# Mutating a minibinder against a DUF3127 domain-containing protein

We start with a minibinder of 64 residues, arranged in three helices, that has no well-defined position on its target, a DUF3127 domain-containing protein from the PVC group. All the structures and binding effects we discuss are computed, and none has been tested experimentally.

Here is the target: MAAIYEYTGVVEKVLQLQTFASGFTKRDVVMTDDVGAESKWPNHIAFTFKKDAASMLDTVREGQRAKIRFAIDGREWTNPQGQVKYFTDLTGLKIEVLNADGSSTEPVPAPAEPDFPEDAGAIDDMPF

And here is the starting binder: SSDDERDAILDRIDSDIKAMAESADTAEEFRASFLEMYKEMPEENKKAALDFYEYYLKEFEERN

Here is the predicted structure of the unmutated complex.
């Protein structure tokens, strides 16, 4: 059984979805601590949501408080000079937006701007 | 299923190329490391690997 960890914090930034020609997708969310701007050394923690998990970030917005379940993935790489280097990634498995007591600091979850009407792409409204 | 196996292969290729980029001191070193892996890859993976490489190369050059 793989170890699953949890982190709770505030969404600092949701990065752009990366889509590769292979169909592989990934998307990062950057989290910071609840103590936020008052910290002299704030955290900036990137979690990577891959493949079908990347879509979980579609409804996540900056400033929301959220809990992320994640795995810790570590790799070793030996360069041509024989030096061993270690890389650690945080792979997001699930994200849950938290609203303590219905926080009023979060605007009603309406988009900051509505998307353009998708009439050109909406087939269910056929002209005939 | 084969889709799960394909996704795992792509995830590994992404991770390997990212590690190459983060360990390299120069773009020439990054390219050389990538080409060594690329030449030995099954043909079906080469297009995806090149796509990942181009992404990380762009970030590498912007960082420098």
């Amino acid at each position: 059984m793989a170890a699953i960890y949890e982190y709770t914090g505030v969404v600092e930034k949701v990065l752009q979805l990366q889509t590769f020609a292979s169909g592989f997708t990934k998307r990062d969310v950057v989290m910071t601590d609840d103590v936020g701007a008052e910290s002299k050394w704030p955290n900036h923690i990137a979690f990577t949501f891959k493949k079908d998990a990347a879509s979980m970030l579609d409804t996540v917005r900056e400033g929301q408080r959220a809990k992320i379940r994640f795995a810790i993935d570590g790799r070793e790489w030996t360069n041509p000079q024989g030096q061993v280097k270690y890389f650690t990634d945080l792979t997001g498995l699930k994200i849950e937006v938290l609203n303590a007591d219905g926080s009023s600091t979060e605007p009603v979850p309406a988009p900051a701007e509505p998307d353009f009407p998708e009439d050109a792409g909406a087939i269910d409204d056929m002209p005939f | 299923s084969s889709d799960d196996e394909r996704d795992a292969i792509l995830d590994r290729i992404d991770s390997d190329i990212k590690a190459m980029a983060e360990s390299a001191d120069t773009a020439e070193e990054f390219r050389a490391s990538f080409l060594e892996m690329y030449k030995e890859m099954p043909e079906e993976n080469k297009k995806a690997a090149l796509d990942f490489y181009e992404y990380y190369l762009k970030e590498f050059e912007e960082r420098n």

Round 1. We begin with D51L, in the binder's third helix. Without a reliable placement, we cannot say what Asp51 touches. The bottom line on D51L is poorer predicted binding. The leucine variant is not reliably placed either, so contacts offer no explanation, and we keep the aspartate.

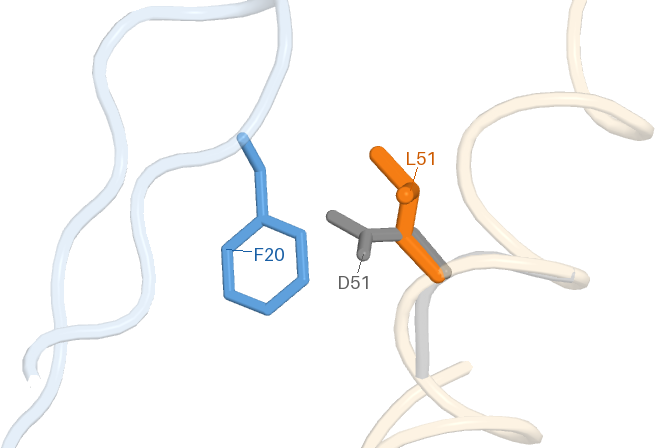
D51L near target Phe20, with the old binder laid onto the new pose; in the close-ups, the old side chain is gray, the new one orange and target residues blue. Only one of the repeated predictions is pictured each time, with dashes for its possible hydrogen bonds; some don't hold up in repeat predictions, and the text doesn't count them.

Round 2. A48T/Y55L changes two more residues in helix 3, neither with known partners. In terms of predicted binding, the pair is neither a gain nor a loss against the starting design. The binder's position remains uncertain, and we carry neither mutation forward.

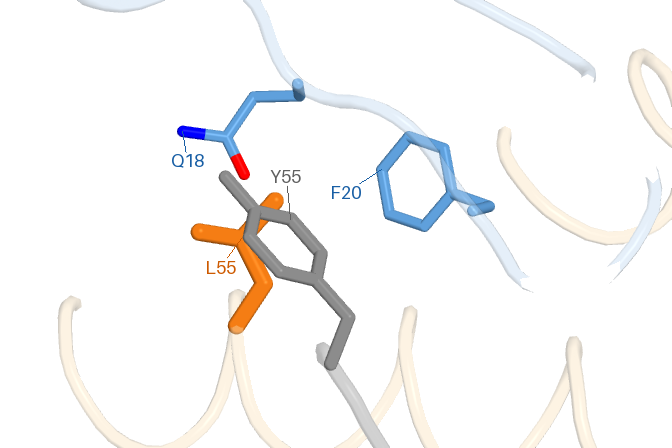
Y55L, with target Gln18 and Phe20.

Round 3. D14L replaces an acid in helix 1, its contacts also unknown, with a hydrophobic side chain. On evaluation, this binder is predicted to bind about as strongly as the starting design. Leucine here is not enough to settle it on the target, and Asp14 stays.

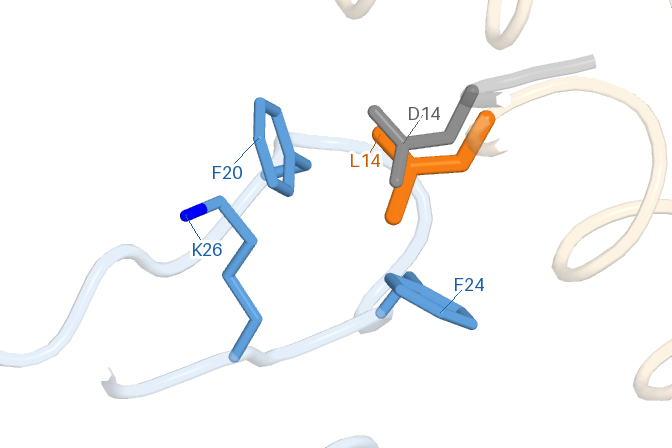
D14L, with target Phe20, Phe24 and Lys26.

Round 4. D7R/Y56N reverses a charge in helix 1 and removes a ring from helix 3, again at residues we cannot place. With this pair included, the binder is expected to underperform the starting design. We get no trustworthy contacts and cannot tell which mutation is responsible, so both are dropped.

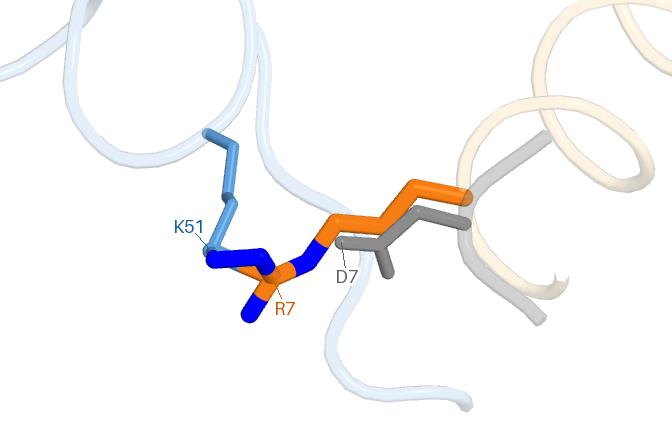
D7R, with target Lys51.

Round 5. We move to helix 2 with E29H, where the glutamate has no assignable partner. E29H is expected to leave binding about as it is. The complex remains poorly defined, and we stay with the starting sequence.

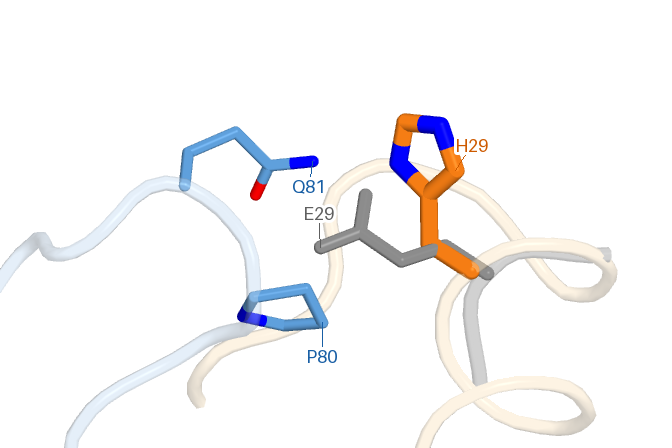
E29H, with target Pro80 and Gln81.

Round 6. E22Y puts a ring near the end of helix 1, in place of a glutamate whose contacts are uncertain. Set against the starting design, the E22Y variant is modelled as a roughly equivalent binder. We can now identify a contact, Tyr22 lying against target Phe87, but it brings no clear advantage and the mutation is left behind.

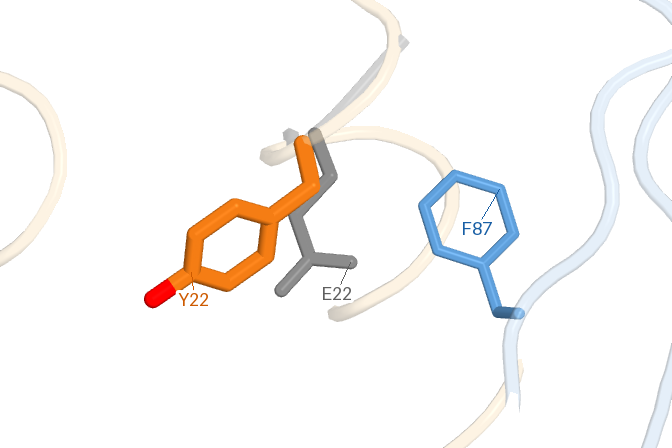
E22Y, with target Phe87.

Round 7. Next door, S23G removes the side chain of Ser23, which has no established contacts. The bottom line here is a large improvement in predicted binding. The binder now has a defined position, with the backbone of Gly23 hydrogen bonding to target Lys85. Glycine may allow a closer approach, or a backbone shape at the helix end that suits this bond. This becomes the best design so far.

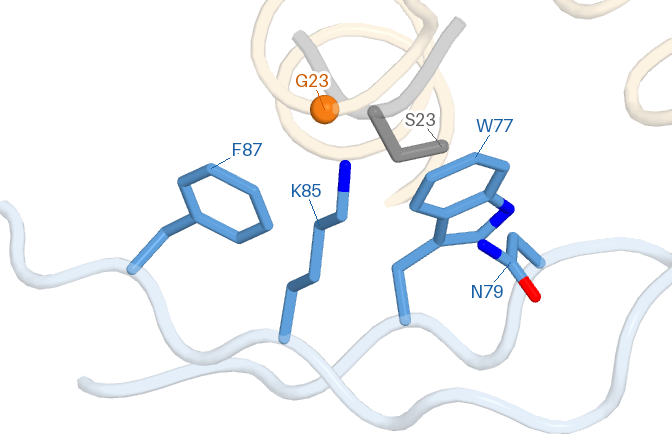
S23G, with target Trp77, Asn79, Lys85 and Phe87.

Round 8. D3K/A19T acts near both ends of helix 1. Asp3 has no consistent partner, while Ala19 rests on target Phe87. In terms of predicted binding, this is an improvement over the best design so far. Lys3 forms a salt bridge with target Asp52. Thr19 keeps the Phe87 contact, packs against target Arg75 and Trp77, and hydrogen bonds to that arginine. Elsewhere, binder Tyr55 gains a hydrogen bond to target Gln18, although binder Lys18 comes near the like charge of target Lys26. Either the new charge pair or threonine's fuller fit could explain the gain, and we keep both mutations.

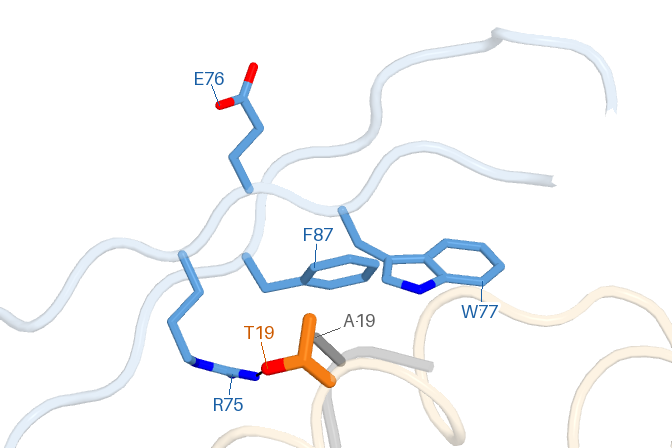
A19T, with target Arg75, Glu76, Trp77 and Phe87.

Round 9. A49G takes a methyl group from helix 3, where Ala49 makes no lasting contact with the target. When evaluated, this binder is predicted to hold about as strongly as the best design so far. Glycine finds no partner either, which probably explains the indifference. We retain alanine.

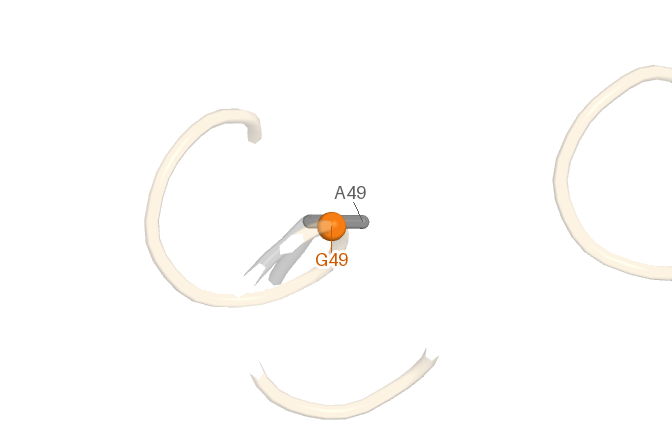
A49G, with no target residue close enough to be drawn.

Round 10. Now consider K18L/E29S. Lys18, in helix 1, forms a salt bridge with target Asp89 but lies near the positive target residues Lys26 and Arg75. Glu29, in helix 2, leans on target Trp77 and Pro80. With these mutations included, the binder is predicted to track the best design so far closely. Leu18 packs against Arg75, while Ser29 only grazes Trp77 and Pro80. Binder Asp51 also meets target Ala21, and binder Glu22 is no longer near the like charge of Asp89. Reduced repulsion may offset the lost contacts. Neither mutation is kept.

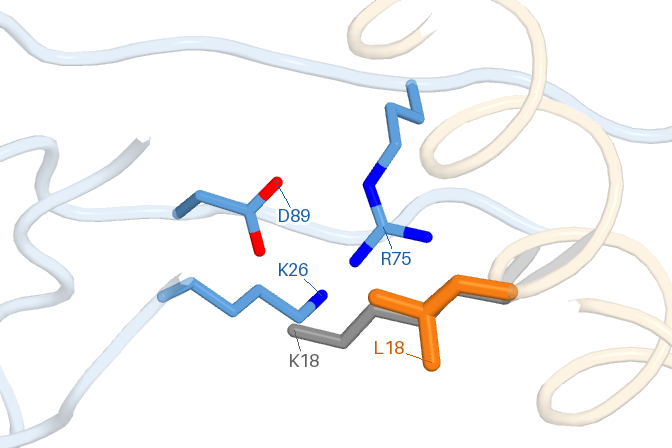
K18L, with target Lys26, Arg75 and Asp89.

Round 11. D14I returns us to Asp14 in helix 1, which now touches target Phe24 and forms a salt bridge with target Lys26. D14I is expected to improve binding. Ile14 packs against both Phe20 and Phe24 of the target, and covering these rings plausibly outweighs the lost salt bridge. Binder Tyr55 now lies against Lys26, and binder Lys18 no longer crowds that charge. Two other contacts go: binder Leu10 with target Ser22, and the hydrogen bond from Tyr55 to target Gln18. Why did leucine make no difference earlier? Side-chain shape may matter, but that binder also lacked a settled position. We carry Ile14 forward.

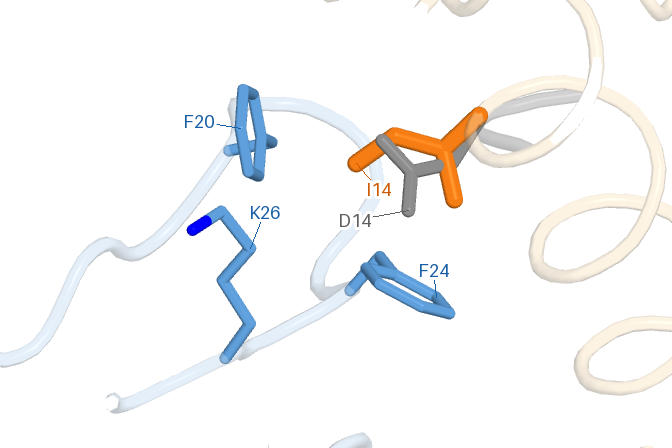
D14I, with target Phe20, Phe24 and Lys26.

Round 12. L10M/K18N alters two helix 1 residues: Leu10, which sits against target Phe24, and Lys18, which pairs with target Asp89. The bottom line on this pair is much poorer predicted binding. Met10 merely brushes target Ser22, and Asn18 hardly reaches target Arg75. Binder Lys3 loses its salt bridge, and binder Asp7 and Asp11 lose their packing against target Lys51 and Lys50, respectively. The helix seems to loosen along its length, though we cannot blame either mutation alone. Both are discarded.

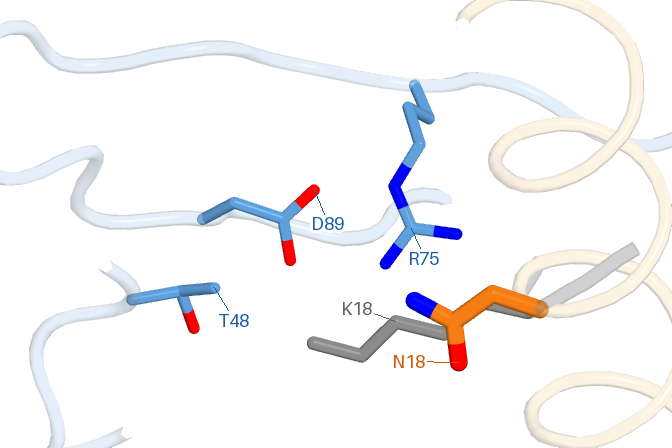
K18N, with target Thr48, Arg75 and Asp89.

Round 13. F52L shrinks a helix 3 residue whose ring meets target Phe20 and Phe24. Set against the best design so far, the F52L variant is predicted to be a far weaker binder. Leu52 reaches only Phe20. Binder Leu10 regains target Ser22, but Lys3 loses its salt bridge, Asp7 its packing with target Lys51, and Asp11 its packing with Phe24. Binder Lys18 also nears the positive target Arg75. The larger ring probably spans both target phenylalanines and helps seat helix 1, so Phe52 stays.

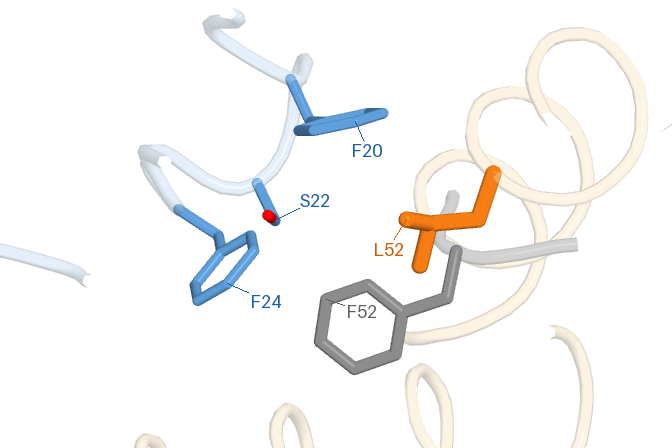
F52L, with target Phe20, Ser22 and Phe24.

Round 14. S33Y enlarges a helix 2 serine that only skims target Trp77 and Pro80. In terms of predicted binding, this is a step backward from the best design so far. Tyr33 does pack against both residues, but binder Glu29 loses its hold on them. Shortening Glu29 was tolerated in round 10, so that loss may not be the whole story, and the bulky ring may simply fit poorly. We keep serine.

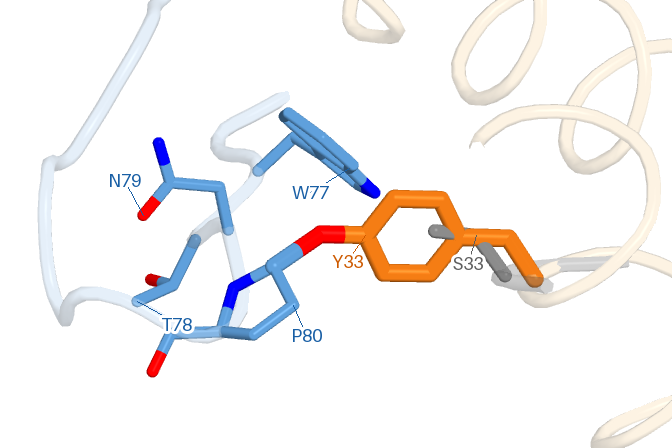
S33Y, with target Trp77, Thr78, Asn79 and Pro80.

Round 15. G23N/F52K changes the helix 1 glycine bonded to target Lys85 and the helix 3 ring lying on target Phe20 and Phe24. On evaluation, this binder is predicted to bind far more weakly than the best design so far. It can no longer be placed reliably. A charge beside two hydrophobic rings could be costly, as could a side chain at position 23, and this round cannot separate them. We take neither.

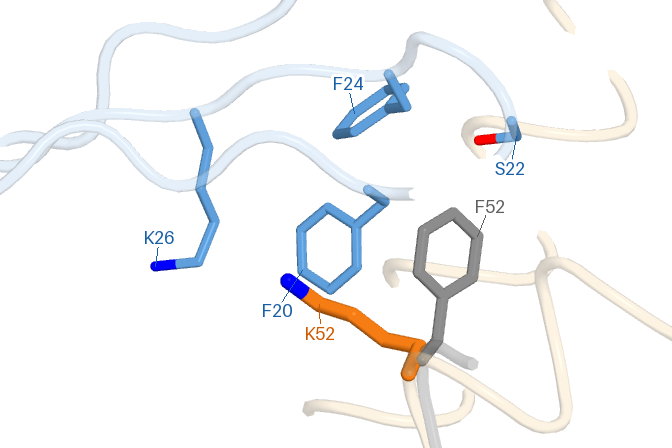
F52K, with the variant laid onto the earlier design's pose, beside target Phe20, Ser22, Phe24 and Lys26.

Round 16. K18Y changes only the helix 1 lysine that pairs with target Asp89. As long as K18Y is included, the binder is expected to underperform the best design so far. Tyr18 packs against Asp89 and hydrogen bonds to it, and binder Glu22 is relieved of that nearby negative charge. These changes apparently fail to repay the lost salt bridge, although leucine was tolerated alongside E29S in an earlier design. Lys18 stays.

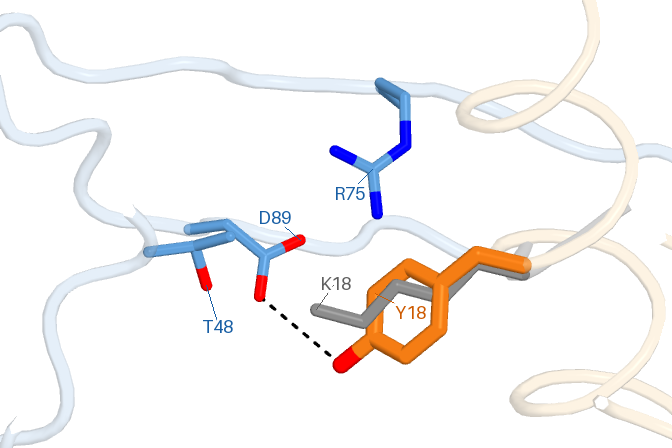
K18Y, with target Thr48, Arg75 and Asp89.

The best design overall, then, carries D3K/D14I/A19T/S23G. It is predicted to bind far better than the starting design, with moderate confidence in the modelled interface.

Here is its sequence: SSKDERDAILDRIISDIKTMAEGADTAEEFRASFLEMYKEMPEENKKAALDFYEYYLKEFEERN

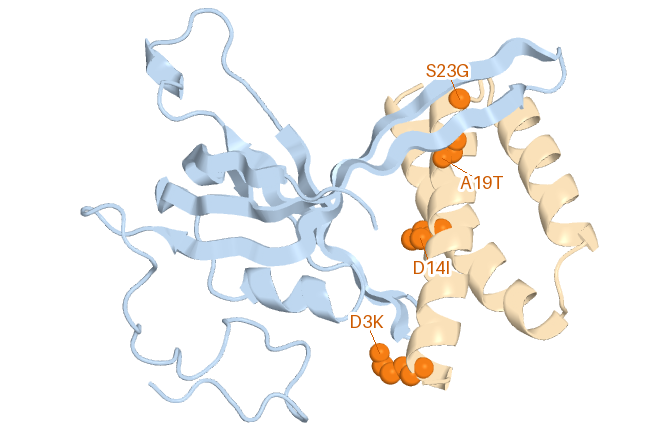
The whole final complex, with the target pale blue, the binder pale orange and the side chains that differ from the start as orange spheres.

So what does this target want? The predictions favor hydrophobic cover for its Phe20 and Phe24, from isoleucine at binder position 14 and phenylalanine at 52, with Leu10 and Tyr55 alongside. Binder Asp51 borders this patch and hydrogen bonds to the backbone of target Ala21. At the end of helix 1 they favor glycine at 23, whose backbone meets target Lys85. Threonine at 19 fits against target Arg75, Trp77 and Phe87, though its benefit is seen only together with Lys3.

Around these contacts, the favored design matches charges: binder Lys3 with target Asp52, binder Asp11 with target Lys50 and Lys51, binder Lys18 with target Asp89, and binder Asp25 with target Lys85. The predictions argue against shrinking Phe52, placing tyrosine at 18 or 33, and, at least in the starting design, placing leucine at 51. They strongly disfavor the pairs L10M/K18N and G23N/F52K.